# Mutating an antibody Fv against a fimbrial chaperone

The target is a fimbrial biogenesis chaperone from Gammaproteobacteria.

Target sequence: VKLFHRPAGLPGNARDAAAALVWTGAGNALQVTNPTAYHVTLSTLTLADGRKVEVDMIAPGQQVRYALPAGAPTPATGTFQWLDDSGTPRDQQATVSIP

Starting Fv, numbered sequentially along each chain: VH: EVQLQESGPSLVKPSQTLSLTCSVTGDSISRRSWSWIRKFPGNKLEYMGYIFYNGYIVYHPSLKSRISITRDTSKNQHYLQLSSVTTEDTATYYCANGELDYWGEGTLVTVSA VL: DIVLTQSPATLSVTPGDSVSLSCRASQSVVDNLHWYQQKSHESPRLLIKYATERVSGIPSRFSGSGSGTDFTLSINSVETEDFGMYFCQQDRNIPYTFGGGTKLEIK

In silico complex, binder last:
Amino acid sequence: VKLFHRPAGLPGNARDAAAALVWTGAGNALQVTNPTAYHVTLSTLTLADGRKVEVDMIAPGQQVRYALPAGAPTPATGTFQWLDDSGTPRDQQATVSIP
Amino acid sequence: EVQLQESGPSLVKPSQTLSLTCSVTGDSISRRSWSWIRKFPGNKLEYMGYIFYNGYIVYHPSLKSRISITRDTSKNQHYLQLSSVTTEDTATYYCANGELDYWGEGTLVTVSA
Amino acid sequence: DIVLTQSPATLSVTPGDSVSLSCRASQSVVDNLHWYQQKSHESPRLLIKYATERVSGIPSRFSGSGSGTDFTLSINSVETEDFGMYFCQQDRNIPYTFGGGTKLEIK
């Protein structure tokens, strides 16, 4: 478990950071960007059609691409699962945007 | 088609704040992410910052204390401010979208006494 | 910072020649590597995104390859309109960075 220090004036917890993740259609993949100063630990992304994509920790400022299942169109929405500071899974709805 | 145009002063004195405007046509700025890039003399490009549609911003770490990117969706414009400039900030400044496939024409800003 | 090293710095060719431009990253960017052309007095123009994906409207003589740390932009049968600067760019990790560029010029 990684301990994160939160400076004054920034989002106050991992839940705020998970909600701030930006999801974009990026070529033949789905890209996530973490624009916050906090690491966010993801475990799964569930697309609107029920497909699941395995994900991992996203560092501050990092952009990570995940291949979509073969033949899949870029979705407009999805649900991802993240782990809070105590390791509890939480669901978060995501909207996919144009970069 | 999305089009971008930078505007602002071409000459700024040291220690002042450089302020530039990017005007966008062909789409709403609230639906996209936007970038500022500059090109120094000698063909060196620097990615300055990235404002996401949700309002979060990623800045180049070396600029973080001096840079501000903001937007005004009612005018369909986004803005760059760079404070405490020196002659080392002399560059051509570009605005672009997040994927960098739409660029403005660029505007040369010279920092000189 | 991830340093992108482009080689050669200058490439002098005759129209009709085929060329390859190299971009090497100091650490893996997976496929978050993009190629741009910039002609004199113009803004950069995106050619290839995500290492291999040619942008709509870019001529088929341009192609990209590579992943991780070693990337190549290939131009089959260079045309006179292709002369100019070529840059690679990574957006995997902050700061997002550009390479120093390769100048493609007429021999």

All structures here are modeled, so every binding effect is a prediction rather than a measurement.

## 1. VL Y50→H, VL R92→K

Flag on VL Y50→H with R92→K: predicted affinity loss. In CDR-L2, the smaller histidine still lies against target R65 but no longer reaches target A26. In CDR-L3, K92 keeps the backbone hydrogen bond to target Q63. The pose shifts, breaking hydrogen bonds from VL N32 and N93 to target Q31 and Q62, which may explain the loss. The starting Fv remains the parent sequence.

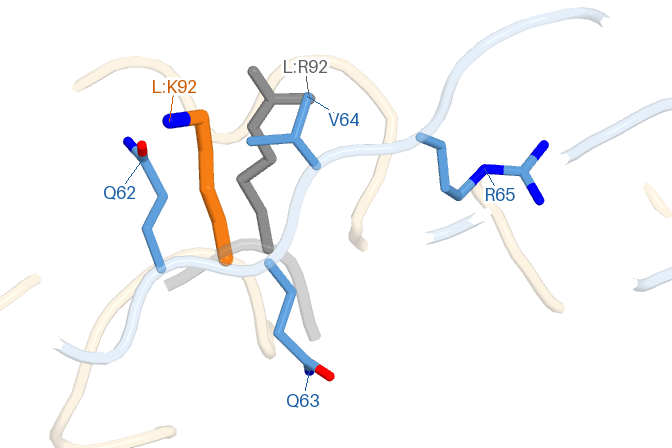
VL R92→K near target Q62, Q63 and R65, with the old side chain gray, the new one orange and target residues blue. Dashes in these pictures mark polar contacts in a single prediction; the text goes by what most predictions agree on, which may be fewer bonds.

## 2. VH I57→L, VL I94→T

For the VH I57→L, VL I94→T variant, predicted affinity declines sharply. In the parent, VH I57 grazes target P35 and VL I94 rests on target G61. Smaller, polar threonine may cover that glycine poorly, but the mutant has no reliable pose in which to check.

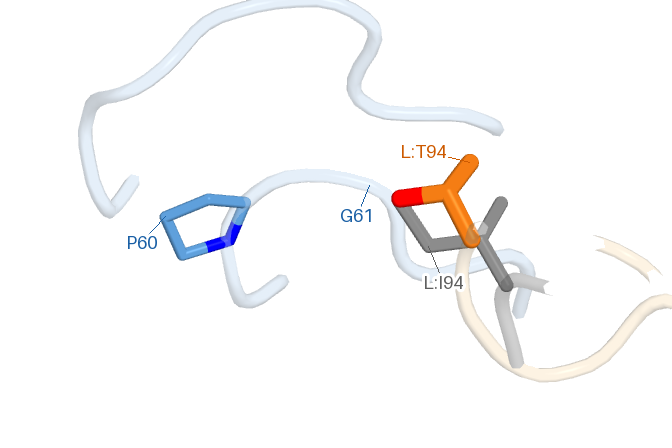
VL I94→T beside target P60 and G61.

## 3. VL N32→Q, VL Y96→K

As a result of VL N32→Q and Y96→K, modeled affinity decreases. The longer Q32 trades a hydrogen bond to target Q31 for one to the target Q63 backbone. Y96 lies against Q63 and bonds to the target G61 backbone, whereas flexible K96 only brushes Q63. The Fv moves, gaining VH contacts but losing the salt bridge from VL D31 to target R65.

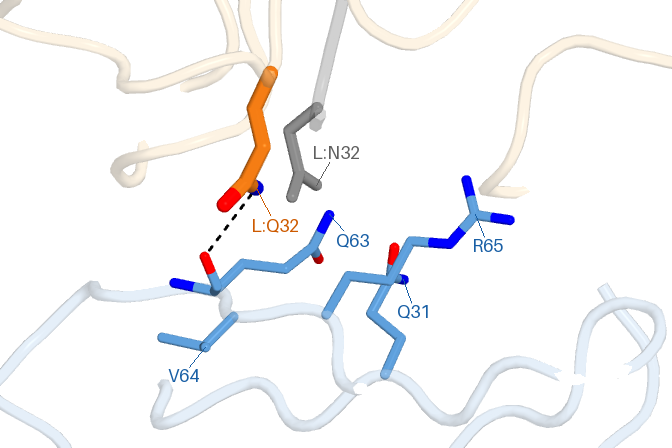
VL N32→Q among target Q31, Q63 and R65.

## 4. VH R31→Y, VL D31→M, VL E53→R

Flag on VH R31→Y with VL D31→M and E53→R: large predicted affinity loss. No dependable pose emerges. In the parent, VH R31 only skims target I98, but both VL acids form salt bridges with target R65. Neutralizing one and reversing the other probably turns attraction into repulsion.

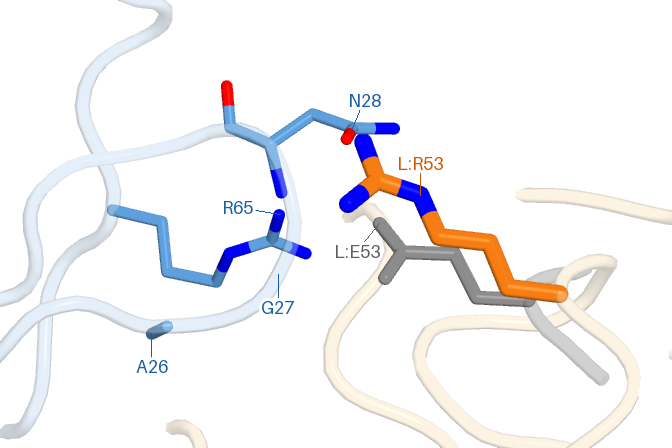
VL E53→R near target A26, N28 and R65, with the mutant laid onto the parent's pose.

## 5. VH R31→K, VH R32→Y

For the VH R31→K, R32→Y variant, computed affinity declines. These CDR-H1 arginines lightly touch the target's C-terminal end, at I98 and, for R32, P99. Neither replacement keeps a stable contact. VH F52, Y53 and E99 also lose packing on target V22, S97 and P99 respectively, so the arginines may help seat their neighbors.

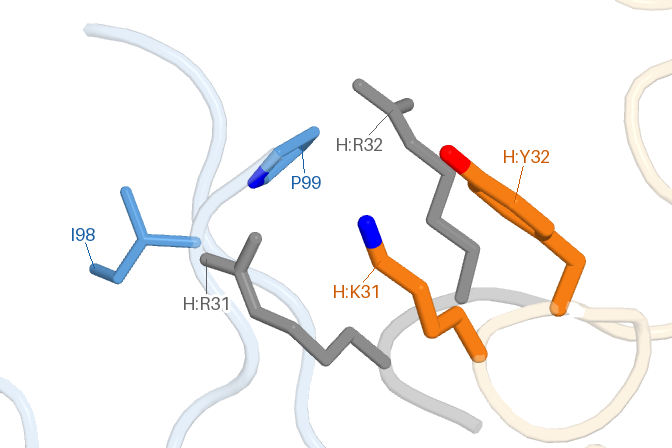
VH R31→K and R32→Y beside target I98 and P99.

## 6. VH Y50→G, VH F52→S, VH G98→L

As a result of VH Y50→G, F52→S and G98→L, predicted affinity decreases steeply. In CDR-H2, the F52 ring spans target V22, T33 and P35, while serine reaches only V22. G50 gives up a faint contact with target Q63, and L98 picks one up. The pose shifts and VH Y56 leaves P35. Removing aromatic bulk likely exposes this largely nonpolar patch.

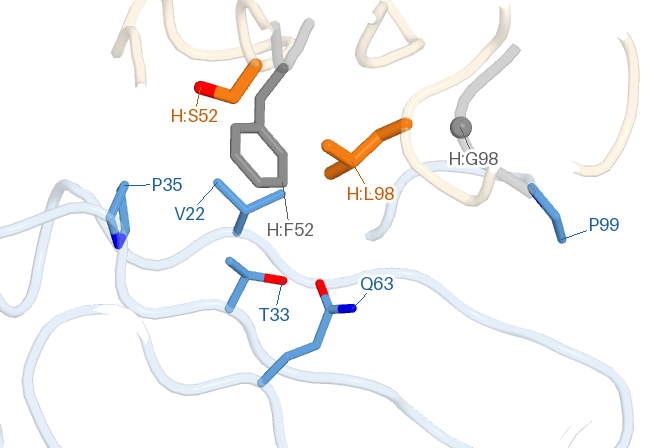
VH F52→S and G98→L with target V22, T33, P35 and Q63.

## 7. VH R32→K, VH F52→Y, VH Y53→E

Flag on VH R32→K, F52→Y and Y53→E: expected affinity loss. K32 slips off target I98 and P99. Y52 holds target T33 and P35 but loses V22. E53 keeps target V22 and bonds to T24, yet gives up packing on S97. As the pose changes, VH V58 also leaves P35. The new polar contacts apparently do not repay the lost packing.

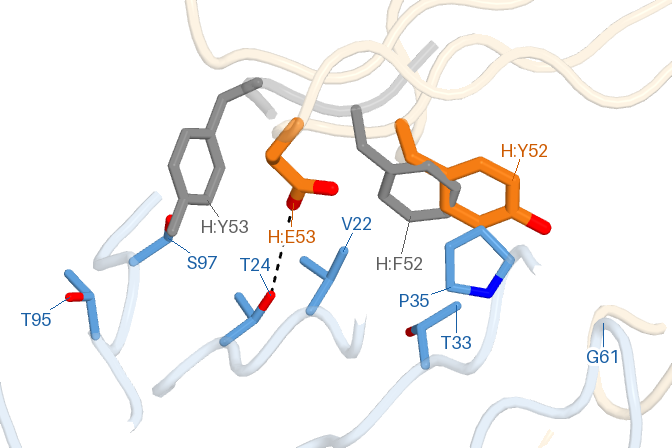
VH F52→Y and Y53→E with target V22, T24, T33, P35 and S97.

## 8. VH Y56→F, VL D91→H, VL N93→Y

For the VH Y56→F, VL D91→H, N93→Y variant, modeled affinity declines. Lacking the hydroxyl, F56 retains target P35 and T36 but loses P11 and A20. VL H91 and Y93 merely pack against target Q63 and Q62, where the original residues make hydrogen bonds, and the pose shifts. These glutamine amides may prefer small polar partners.

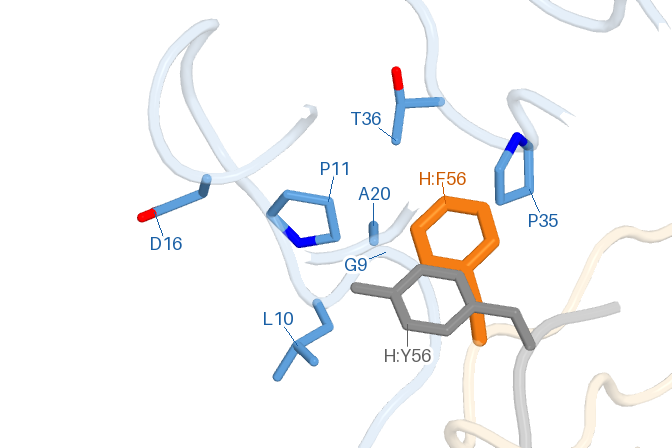
VH Y56→F near target P11, A20, P35 and T36.

## 9. VH G98→N, VL Y50→H

As a result of VH G98→N and VL Y50→H, predicted affinity increases. Position 98 in CDR-H3 has no lasting target contact before or after, and H50 again keeps target R65 while losing A26. In the shifted pose, VH R32 packs on target P99, VH Y53 bonds to the target T95 backbone, and VL I94 pairs backbone to backbone with target G61. VL N32, N93 and Y96 lose their bonds to target Q31, Q62 and G61.

Y50→H also appears in mutant 1, which fares worse, so the benefit may depend on N98 reshaping its loop, though N98 is not tested alone. This mutant becomes the parent sequence.

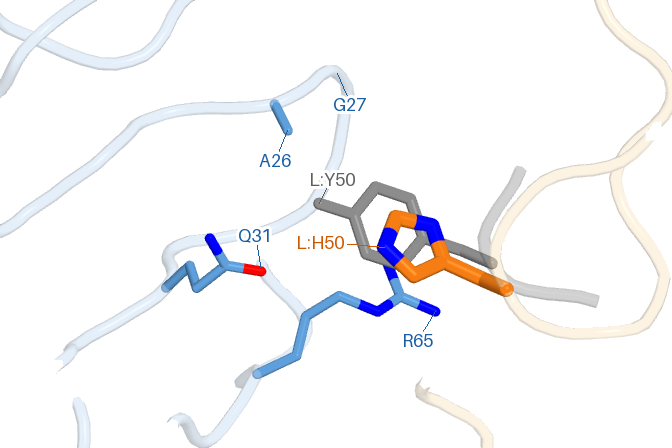
VL Y50→H near target A26, Q31 and R65.

## 10. VH N54→Q, VH V58→I

Flag on VH N54→Q with V58→I: predicted affinity loss. Q54 still bonds to the target A20 backbone, and I58 still packs on target P35. However, each is a carbon larger, which may be what displaces the Fv. Some VL contacts return, while VH R32 leaves target P99, F52 leaves V22, and Y53 loses its bond to the target W23 backbone.

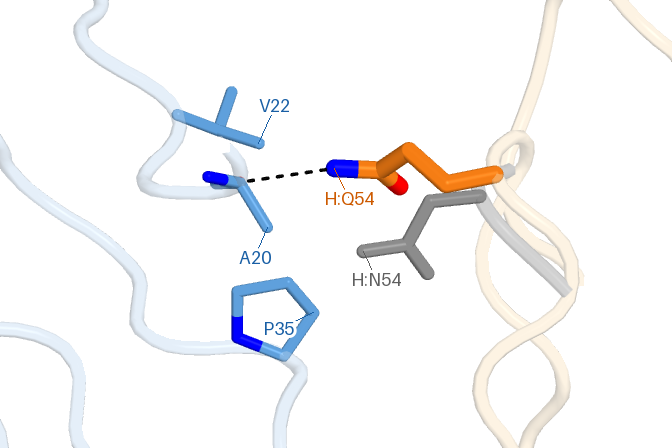
VH N54→Q near target A20, V22 and P35, with the parent laid onto the mutant's pose.

## 11. VL H50→Q, VL Y96→Q

For the VL H50→Q, Y96→Q variant, computed affinity declines. Q50 preserves the packing on target R65, Q96 preserves the parent's hydrogen bond to target Q63, and VH R31 gains packing on target I98. The contacts do not explain the decline, although rigid rings may hold these sites better than flexible amides.

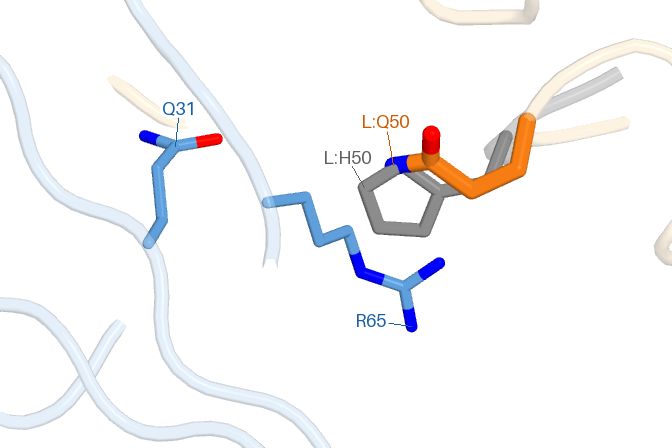
VL H50→Q beside target Q31 and R65.

## 12. VH Y53→I, VH E99→W, VL H50→Y

As a result of VH Y53→I and E99→W with VL H50→Y, expected affinity decreases. W99 turns a glancing contact with target T24 into packing on T24, Q31 and P99, and VL Y50 adds a bond to target Q31. Meanwhile, I53 keeps only target S97, losing packing on V22 and T95 and bonds to the W23 and T95 backbones. A short aliphatic side chain seems unable to span these strands.

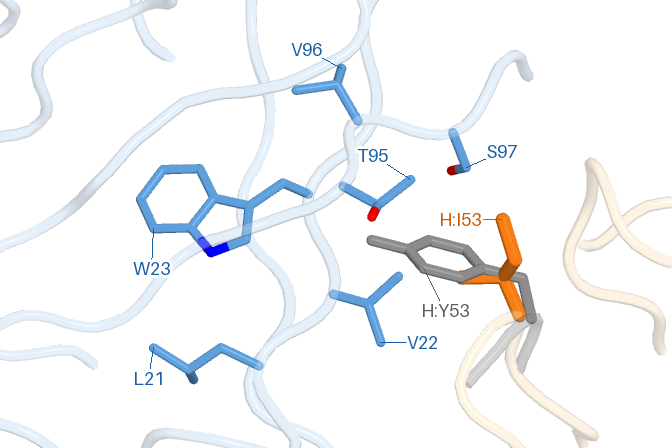
VH Y53→I against target V22, W23, T95 and S97.

## 13. VL R92→S, VL Y96→D

Flag on VL R92→S with Y96→D: large predicted affinity loss. Both positions keep their hydrogen bonds to target Q63, so the contacts leave this unexplained. The mutant does lose a ring and a positive charge while adding an acid to the loop that carries VL D91, and any of these could be costly.

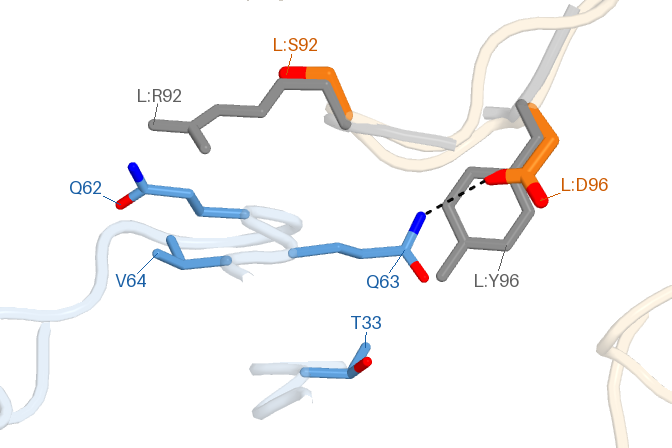
VL R92→S and Y96→D near target T33, Q62 and Q63.

## 14. VL N32→Q, VL R92→H, VL N93→D

For the VL N32→Q, R92→H, N93→D variant, predicted affinity declines. Q32 turns a faint contact into a bond to the target Q63 backbone, and H92 keeps its own backbone pairing there. D93 still grazes target G61 and Q62 but no longer P60. These small changes offer no clear cause, though CDR-L3 again becomes more negative.

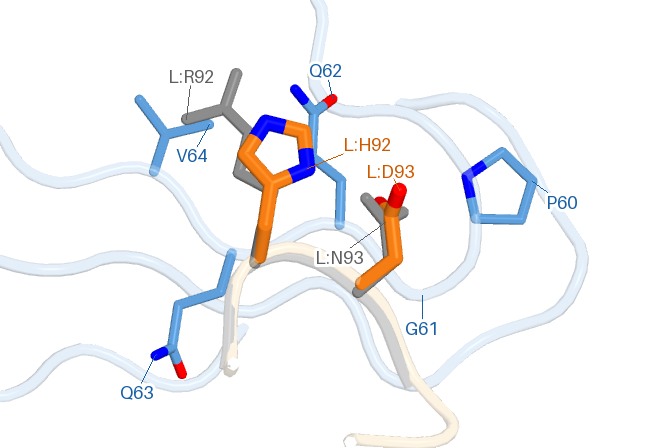
VL R92→H and N93→D along target P60, G61, Q62 and Q63.

## 15. VH E99→P, VL R92→N

As a result of VH E99→P and VL R92→N, modeled affinity decreases sharply. The proline exchanges a light touch on target T24 for packing on target P99, and N92 retains the backbone bond to target Q63. VL I94 gains target P35, but VH R32 loses target P99 and VL Y96 loses its bond to Q63. Proline may distort the short CDR-H3, or the lost charge at VL 92 may matter.

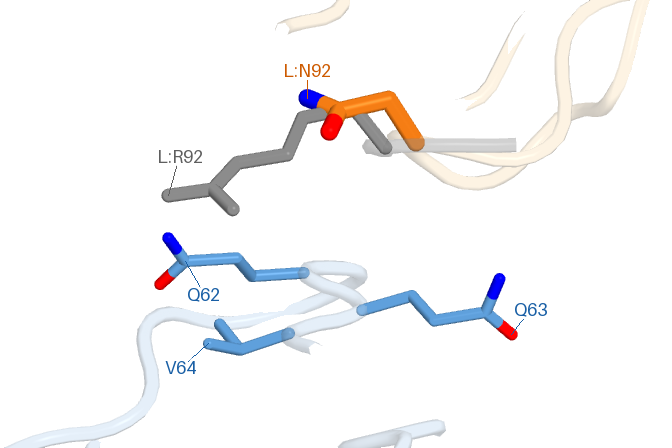
VL R92→N beside target Q62, Q63 and V64.

## 16. VL D91→E, VL N93→K

Flag on VL D91→E with N93→K: large predicted affinity loss. In the parent, D91 bonds to target Q63 through both backbone and side chain, and N93 skims target P60 to Q62. The longer replacements may not fit this close approach, but the mutant's pose is too uncertain to tell.

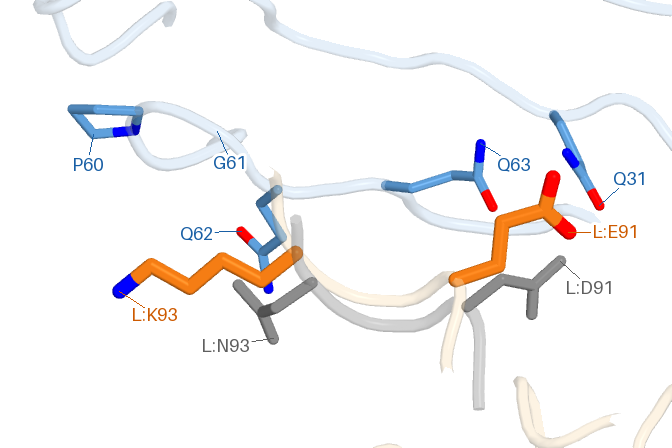
VL D91→E and N93→K near target P60, G61, Q62 and Q63.

## 17. VH Y53→W, VL N32→M, VL R92→K

For the VH Y53→W, VL N32→M, R92→K variant, predicted affinity improves. W53 keeps the packing on target V22, T95 and S97 and the bond to the W23 backbone. It loses the bond to T95 but adds packing on W23 and a bond to T24, plausibly because the indole is broader and carries its own donor.

VL M32 packs on target Q63, which asparagine only grazes, and K92 preserves both backbone pairing and positive charge. VH R31 gains a bond to the target I98 backbone. No replacement can be credited alone, and all are carried forward.

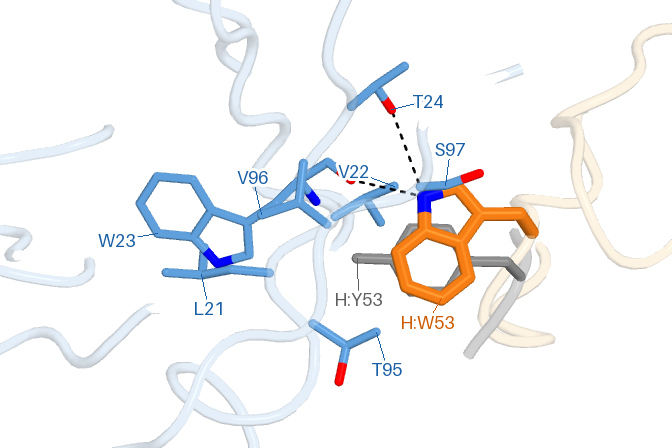
VH Y53→W against target V22, W23, T24, T95 and S97.

## What this target wants

Mutant 17 is the best design overall, with a confidently modeled interface and much better predicted binding than the start. It carries VH Y53→W and G98→N, and VL N32→M, Y50→H and R92→K.

Final sequence: VH: EVQLQESGPSLVKPSQTLSLTCSVTGDSISRRSWSWIRKFPGNKLEYMGYIFWNGYIVYHPSLKSRISITRDTSKNQHYLQLSSVTTEDTATYYCANNELDYWGEGTLVTVSA VL: DIVLTQSPATLSVTPGDSVSLSCRASQSVVDMLHWYQQKSHESPRLLIKHATERVSGIPSRFSGSGSGTDFTLSINSVETEDFGMYFCQQDKNIPYTFGGGTKLEIK

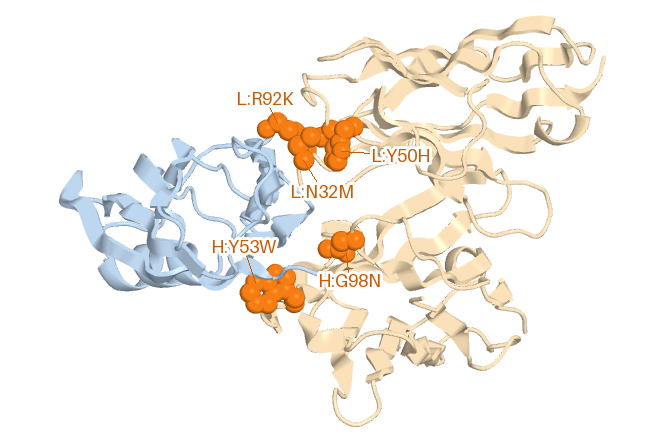
The final complex, with the target pale blue, the Fv pale orange and side chains that differ from the start as orange spheres.

On VH, the predictions favor an aromatic CDR-H2: F52 over target V22, T33 and P35, a large hydrogen-bonding ring at 53 across target V22 to T24, T95 and S97, and Y56 on target A20, P35 and T36. Compact N54 and V58 complete this patch, while R31 and R32 hold the target's C-terminal end.

On VL, they favor the acids D31 and E53, with H50, around target R65. Target P60 to Q63 is best met by short, polar D91 and N93, nonpolar I94 and M32, and aromatic Y96. Position 92 binds through its backbone, yet every mutant lacking arginine or lysine there fares worse.

Because replacements come in groups, the cautions are inferences. The predictions argue against removing the acids facing target R65, shrinking the CDR-H2 rings, replacing VL Y96, lengthening VL 91 and 93, adding negative charge to CDR-L3, or putting proline at VH 99.